# Editing an antibody Fv against ribonucleoside-diphosphate reductase

The surface covered by this antibody Fv lay mainly on the β-strands of a metagenomic ribonucleoside-diphosphate reductase, whose sequence here may represent a single domain. It offered lysine and tyrosine side chains, accessible backbone and a loop bearing an aspartate. All structures described, and all gains and losses, were computational estimates rather than measurements.

Target sequence: MKQRPKSLKSQTIKTKCGFGVLYVTISEDKDGKLFETFLHIGKSGGSIRAKAEAIGRLVSLCLRSGIDIKDVIKQLENIEGNHPVNYDGKLIKSMPDAFAWVLKEYLKE

Starting design: VH: EVQLLESGGGLVQPGGSLRLSCAASGFTLSDYLTAWVRQAPGKGLEWVSLLERNDSDTYYADSVKGRFTISRDNSKNTLFLQMNRLRVEDTAVYFCVRDKRPGDYAFALWGRGTLVTVSS VL: DIQMTQSPSTLSASVGDRVTMTCRASQTILQLFAWYQQKPGKAPKLLIYQISRLESGIPSRFSGSGSGTEFTLTISSLQPDDVATYYCQQDFDGITFGLGTKVEIK

In silico complex, binder last:
Amino acid sequence: MKQRPKSLKSQTIKTKCGFGVLYVTISEDKDGKLFETFLHIGKSGGSIRAKAEAIGRLVSLCLRSGIDIKDVIKQLENIEGNHPVNYDGKLIKSMPDAFAWVLKEYLKE
Amino acid sequence: EVQLLESGGGLVQPGGSLRLSCAASGFTLSDYLTAWVRQAPGKGLEWVSLLERNDSDTYYADSVKGRFTISRDNSKNTLFLQMNRLRVEDTAVYFCVRDKRPGDYAFALWGRGTLVTVSS
Amino acid sequence: DIQMTQSPSTLSASVGDRVTMTCRASQTILQLFAWYQQKPGKAPKLLIYQISRLESGIPSRFSGSGSGTEFTLTISSLQPDDVATYYCQQDFDGITFGLGTKVEIK
Repeated sequence: MKQRPKSLKSQTIKTKCGFGVLYVTISEDKDGKLFETFLHIGKSGGSIRAKAEAIGRLVSLCLRSGIDIKDVIKQLENIEGNHPVNYDGKLIKSMPDAFAWVLKEYLKE
Repeated sequence: EVQLLESGGGLVQPGGSLRLSCAASGFTLSDYLTAWVRQAPGKGLEWVSLLERNDSDTYYADSVKGRFTISRDNSKNTLFLQMNRLRVEDTAVYFCVRDKRPGDYAFALWGRGTLVTVSS
Repeated sequence: DIQMTQSPSTLSASVGDRVTMTCRASQTILQLFAWYQQKPGKAPKLLIYQISRLESGIPSRFSGSGSGTEFTLTISSLQPDDVATYYCQQDFDGITFGLGTKVEIK
């Protein structure tokens, strides 16, 4: 498992899910490889914020443990929830699905 | 060459209407978030309205809600701002802008602006 | 509503000086922060996005830093071409610009 460097390059990408705006903060190591993710959900209740935080932390752990981000995306994408939303020309099925879409866009770059 | 060009500004009386156009060249408008930002003479920048890429989500500043409508004609690659019930405080240079990339509303491309003057 | 407070409102310095201006957000805004330069009679130009990422074509003497609620634009060696008004912007919740810092040469 890779140790976290003292500072990382990061950026925040906005998207939507059924609970509102999802903010995905993506951090890269010195080689430009995806190293950490953090999720923040807008003005939603504490339960959904805790779940967003948990997902972000677990994906970070996966990345620091050498798991391929494409395998992480396969686990997150198409997860269905009770509050799907049409956004950005696609059906966003859940908060984890929204996160997967952000990661897929990031990898196109 | 990538650019935005505004037109349709002019002098109008309070209560009147005006439609601004923003023609895009060198890129497809619907692939980007586009917006209107205005600047009153000698003042700072104020966001007015935006239209998100790939879908119909639109947002308006409280000062223009119900009076202004943002829209896009994809066949003409042109963004519009319909301004109704104009007030003196709407006097400004209006800039058409485009974001840099999805999910980040930093405006990387600006038109030169078009002046709207609302006075009796 | 997120307020963006810029200081100073006017800054005078000599060519070659290191120039620093600040922007304070009324709440935390993550990385969703940008700096713009505007010269009289011209449209604004994006300098920096995501707090510290330099836009393509912008000279490397410009840099941005900060986190949380405090953000700084630095010009390492002021040039005559840098005379302008500088605006900060947040896009975490809505879109809000600061009132600007006008930079002048002594």

Numbering is sequential along each chain. The prefixes H: and L: mark the binder's heavy and light chains, and unprefixed residues belong to the target. Each trial was built on, and compared with, the best design so far, called the parent.

## Trial 1: L:R53Y

The edit L:R53Y, in CDR-L2, was predicted to stabilize the complex and was carried forward. The arginine had rested against Gln11 and hydrogen-bonded to the Ser10 backbone. Tyrosine kept both interactions while extending the packing to Lys9 and Ser10. Its broad ring probably covered this stretch better without giving up a hydrogen-bond donor.

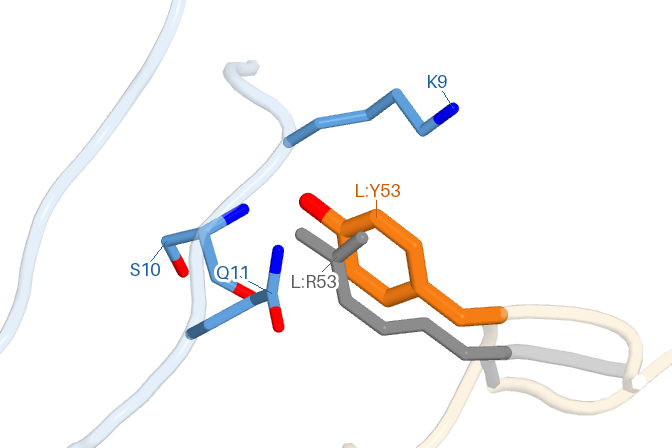
L:R53Y beside Lys9, Ser10 and Gln11, with the old side chain gray, the new one orange and target residues blue. Each close-up shows one of several predicted models, with close polar atoms joined by dashes; a bond that most other predictions lack is treated as absent in the text.

## Trial 2: H:R53S

With H:R53S in CDR-H2, the design came out far behind in the prediction. H:Arg53 had lain against Asp88 and formed salt bridges with it and Glu105, despite the like charge of nearby Lys90. The variant could not be placed reliably on the target, plausibly because serine lacks the reach and charge to pair with these acids.

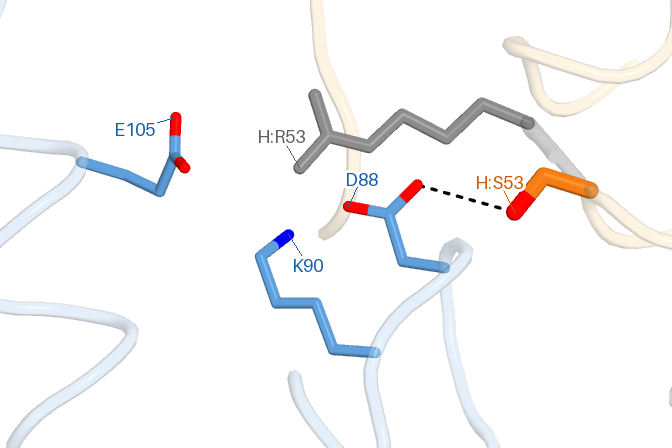
H:R53S with Asp88, Lys90 and Glu105.

## Trial 3: L:L30F and L:Y53F

Combining L:L30F in CDR-L1 with L:Y53F was expected to reduce affinity greatly. In the parent, L:Leu30 sat against Thr12 and Tyr23, while L:Tyr53 bonded to the Ser10 backbone. No dependable model of the complex emerged. Crowding by the first new ring or the missing hydroxyl on the second could have contributed.

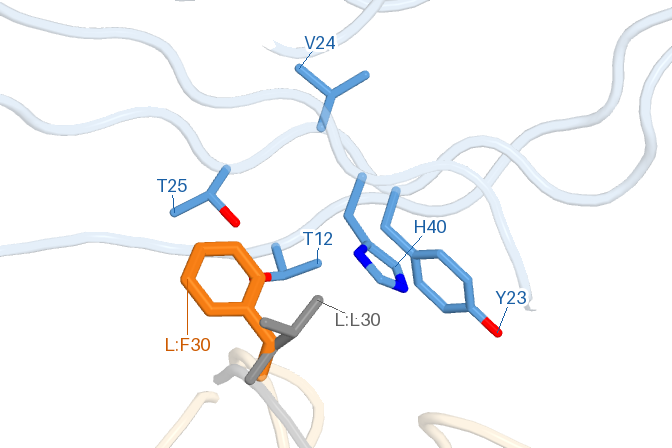
L:L30F laid onto the earlier design's pose, near Thr12, Tyr23, Thr25 and His40.

## Trial 4: L:L30Y and L:Y53F

The pair L:L30Y and L:Y53F was far inferior by the score. L:Tyr30 met His40 instead of Thr12 and Tyr23, suggesting that the ring did not fit where leucine had. L:Phe53 still touched Lys9 and Gln11 but lost its packing and hydrogen bond with Ser10. Both sites gave up contacts, so neither edit could be blamed alone.

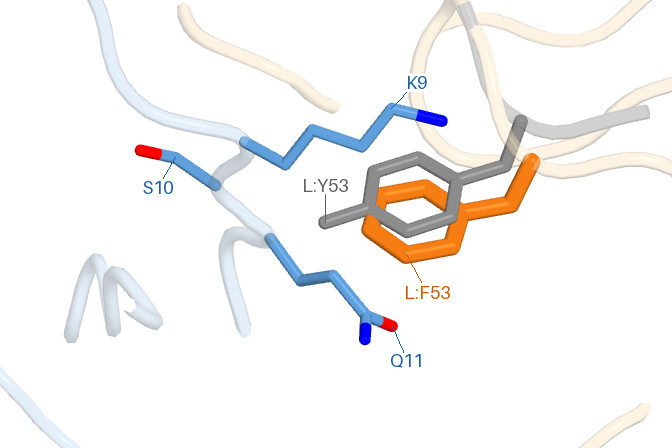
L:Y53F with Lys9, Ser10 and Gln11.

## Trial 5: L:L30T

On its own, L:L30T was predicted to destabilize the complex severely. The variant's binding arrangement was uncertain, but threonine, being shorter and more polar, presumably could not reproduce leucine's packing against Thr12 and Tyr23. Together with the aromatic variants, this suggested a preference for a medium-sized aliphatic side chain.

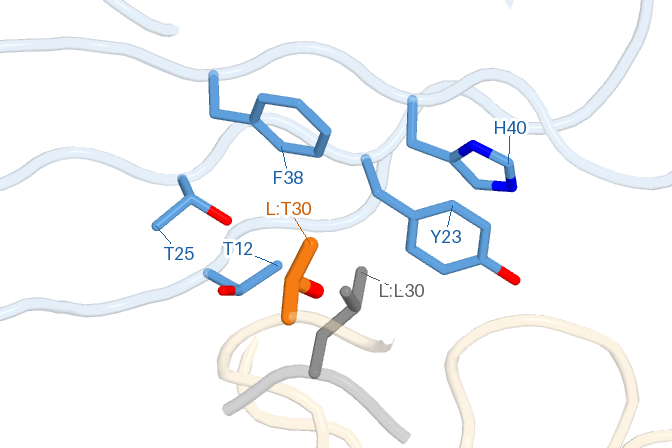
L:L30T among Thr12, Tyr23, Thr25, Phe38 and His40.

## Trial 6: H:Y105E and L:Q31G

A large reduction in affinity was expected from H:Y105E in CDR-H3 with L:Q31G in CDR-L1. H:Tyr105 had leaned on Lys14, and L:Gln31 had run along Ser10, Gln11 and Thr12, bonding to Ser10 and, through its backbone, to Thr12. The variant had no trustworthy placement. Any attraction between glutamate and Lys14 apparently failed to offset losing both the ring and the glutamine side chain.

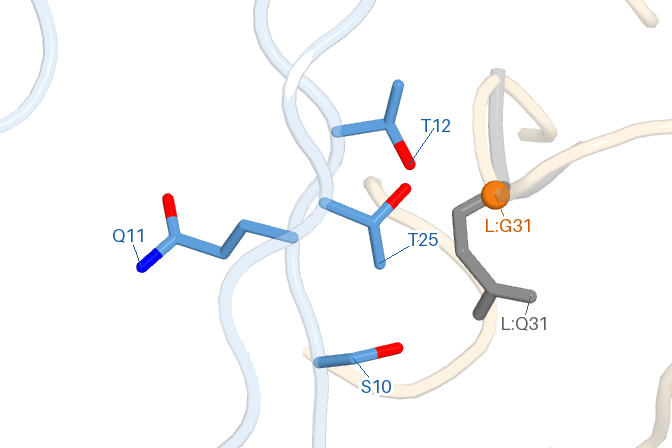
L:Q31G with Ser10, Gln11, Thr12 and Thr25.

## Trial 7: L:L30F and L:D91T

The prediction put L:L30F with L:D91T far behind the parent. L:Asp91, in CDR-L3, had held Lys14 by a salt bridge and a hydrogen bond from its own backbone. New contacts could not be assigned with confidence, but neutral threonine cannot form that bridge, and phenylalanine may have disturbed the fit against Thr12 and Tyr23.

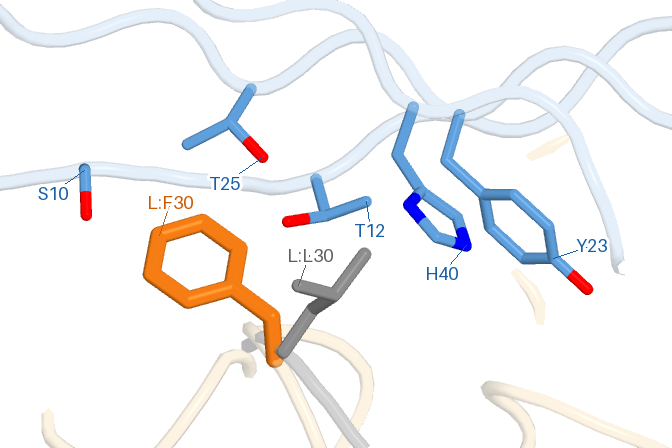
L:L30F superimposed on the earlier design's pose, near Thr12, Tyr23 and His40.

## Trial 8: L:D91M and L:F92Y

The adjacent edits L:D91M and L:F92Y were predicted to destabilize the complex greatly. Methionine retained the backbone bond to Lys14 but not the salt bridge. L:Tyr92 preserved the contacts with Tyr23 and added hydrogen bonds to His40 and, through its backbone, Lys14. Elsewhere, H:Gly103 lost its backbone pairing with Lys14, and H:Pro102 parted from Glu105. The losses around Lys14 probably outweighed the new bonds.

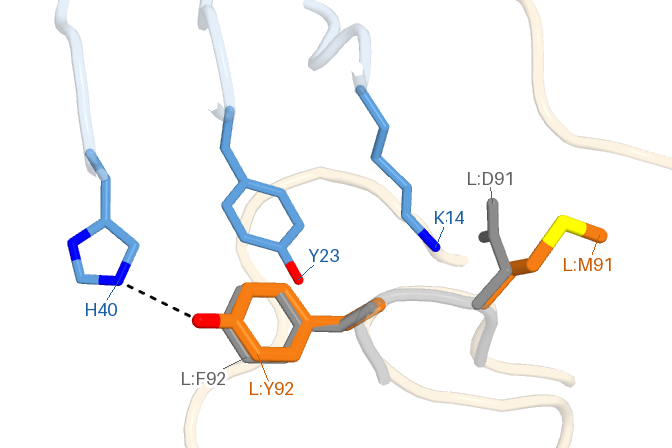
L:F92Y and L:D91M with Lys14, Tyr23 and His40.

## Trial 9: L:L32N and L:F92Y

By the score, L:L32N with L:F92Y was inferior to the parent. L:Leu32, in CDR-L1, had nestled against Thr12, Lys14 and Tyr23, whereas asparagine reached only Thr12, bonding to its backbone. L:Tyr92 again added a bond to His40. Extra polar contacts seemed a poor exchange for leucine's nonpolar packing, although neither edit was tested alone.

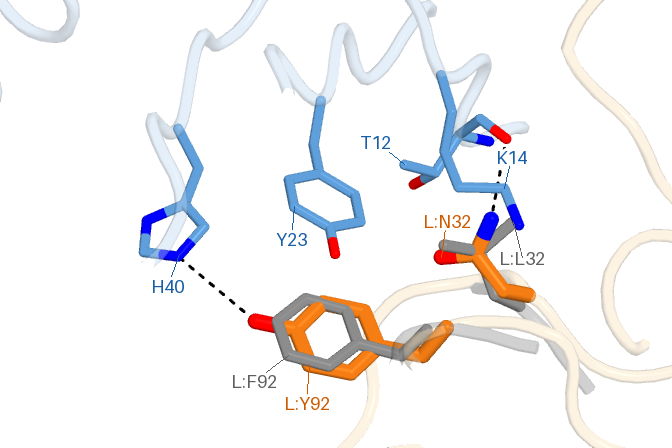
L:F92Y and L:L32N with Thr12, Lys14, Tyr23 and His40.

## Trial 10: H:R53T

The single edit H:R53T was expected to reduce affinity sharply. As with serine, no reliable bound arrangement was found, and threonine could not supply the salt bridges to Asp88 and Glu105. The two results suggested that this position needed length, positive charge or both.

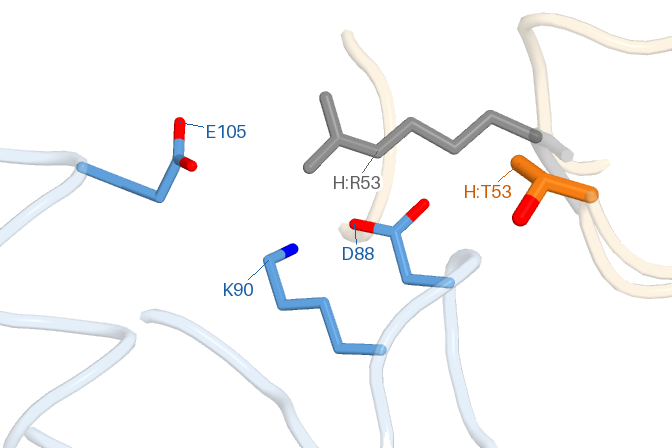
H:R53T with Asp88, Lys90 and Glu105.

## Trial 11: H:N54T and L:Y53F

Together, H:N54T in CDR-H2 and L:Y53F came out behind in the prediction. Threonine kept asparagine's packing and hydrogen bonds with Asp88 and added a bond to the Gly89 backbone. However, H:Arg53 no longer packed against Asp88, and H:Ser56 lost contact with Tyr87 and Asp88. L:Phe53 maintained its packing without the bond to Ser10. The cost could have arisen in either chain.

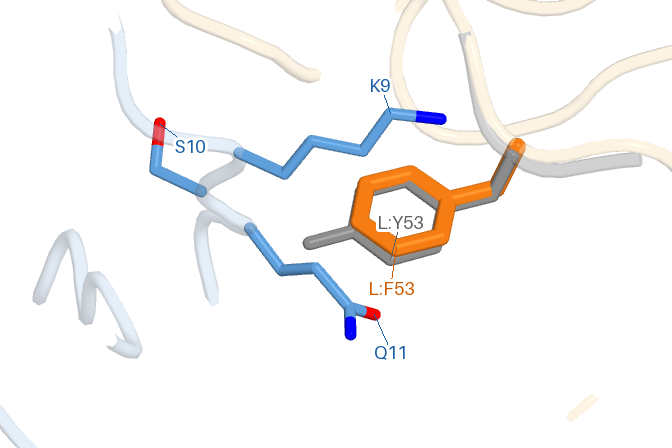
L:Y53F beside Lys9, Ser10 and Gln11.

## Trial 12: H:N54F and H:D104S

The design bearing H:N54F and H:D104S was superior by the score and became the parent. H:Phe54 gave up asparagine's hydrogen bonds and lay across Asp88 and Gly89, where glycine's exposed backbone may have suited a flat ring. In CDR-H3, H:Asp104 had made no lasting target contact, and serine only grazed Thr12 and Lys14. Meanwhile, the L:Ser52 backbone gained a bond to Lys9, and L:Gln50 lost its packing against Thr12. The ring, the removal of a charge or both might have helped.

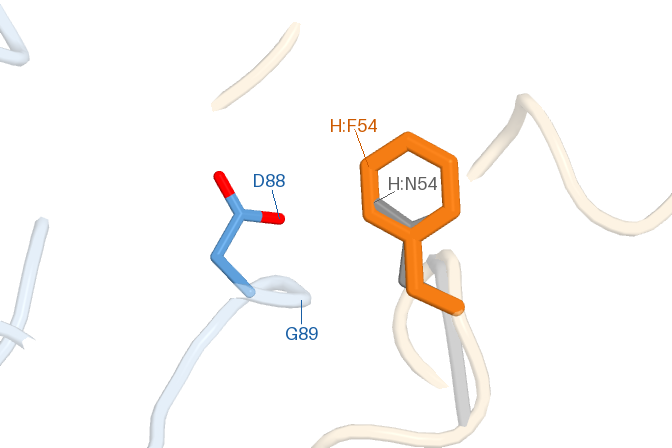
H:N54F with Asp88 and Gly89.

## Trial 13: H:E52F and H:R101Q

Strong destabilization was predicted for H:E52F in CDR-H2 with H:R101Q in CDR-H3. H:Glu52 had touched and hydrogen-bonded to Tyr87, while H:Arg101 had bonded to Gln11 and rested on Tyr106. The variant's position was too uncertain to interpret. Phenylalanine's inability to make the bond, or glutamine's shorter, uncharged side chain, may have mattered.

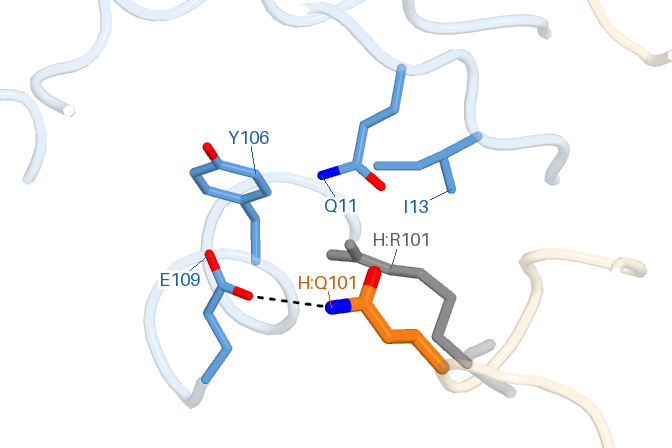
H:R101Q with Gln11, Ile13, Tyr106 and Glu109.

## Trial 14: H:D99V and L:Q31H

The edits H:D99V and L:Q31H were expected to enhance affinity, and both were kept. Neither H:Asp99 nor H:Val99, in CDR-H3, engaged the target steadily. L:His31 retained packing against Ser10 and Gln11 and its backbone bond to Thr12, but shed glutamine's other contacts. H:Arg101 gained packing against Ile13, while H:Glu52 came near the like-charged Asp88. The H:Arg53 and H:Ser56 contacts lost in trial 11 disappeared here too, so they were probably dispensable. The contacts did not clearly explain the gain.

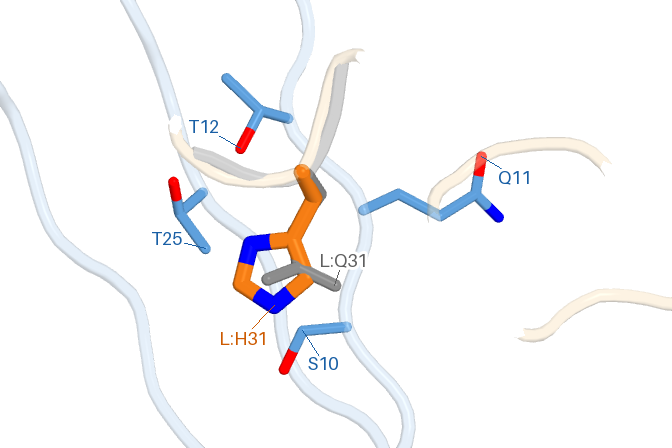
L:Q31H with Ser10, Gln11, Thr12 and Thr25.

## Trial 15: H:G103D and L:S52E

Introducing H:G103D in CDR-H3 and L:S52E in CDR-L2 left the design far behind in the prediction. H:Gly103 had paired backbone to backbone with Lys14. Aspartate lost that pairing, approached the negative Glu109 and touched Ile13, which H:Arg101 no longer reached. L:Glu52 exchanged the backbone bond to Lys9 for packing there and a bond to the Ser10 backbone. Broken pairing and charge repulsion were plausible causes, though the edits were not separated.

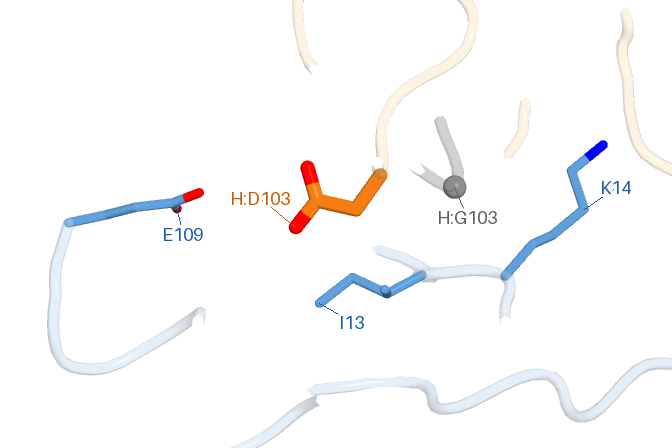
H:G103D with Ile13, Lys14 and Glu109.

## The final design: L:R53Y, H:N54F, H:D104S, H:D99V and L:Q31H

The design from trial 14 was the best overall. It was far superior to the start by the score, and its interface was predicted with confidence.

Final design: VH: EVQLLESGGGLVQPGGSLRLSCAASGFTLSDYLTAWVRQAPGKGLEWVSLLERFDSDTYYADSVKGRFTISRDNSKNTLFLQMNRLRVEDTAVYFCVRVKRPGSYAFALWGRGTLVTVSS VL: DIQMTQSPSTLSASVGDRVTMTCRASQTILHLFAWYQQKPGKAPKLLIYQISYLESGIPSRFSGSGSGTEFTLTISSLQPDDVATYYCQQDFDGITFGLGTKVEIK

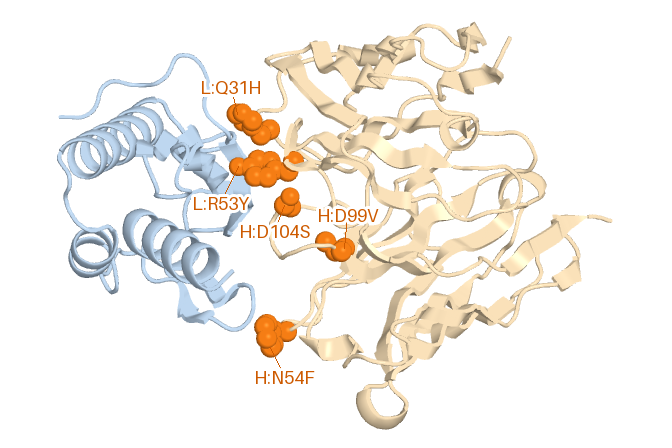
The whole final complex, with the target pale blue, the binder pale orange and side chains that differ from the start as orange spheres.

Along the target's strands, the predictions favored an enclosed Lys14, with an acid at L:Asp91, packing from L:Leu32 and H:Tyr105, and backbone pairing from H:Gly103. Beside it, the aliphatic L:Leu30 and L:Leu32 covered Thr12 and Tyr23, and the aromatic L:Phe92 met Tyr23 and His40. The ring of L:Tyr53 suited the stretch from Lys9 to Gln11, although its bond to Ser10 was absent from the final model. At Asp88, the predictions favored the long, positive H:Arg53. The rings of H:Phe54 and L:His31, like the neutral H:Ser104 and H:Val99, were supported only as parts of paired edits.

The predictions argued most directly against small polar replacements for H:Arg53 or L:Leu30. Combined edits also suggested avoiding an aromatic in place of L:Leu30, a polar residue for L:Leu32, a neutral one for L:Asp91, an acid for H:Gly103 and removal of the L:Tyr53 hydroxyl. On this surface, added hydrogen bonds did not appear to repay the loss of close packing or of the charge pairing at Lys14.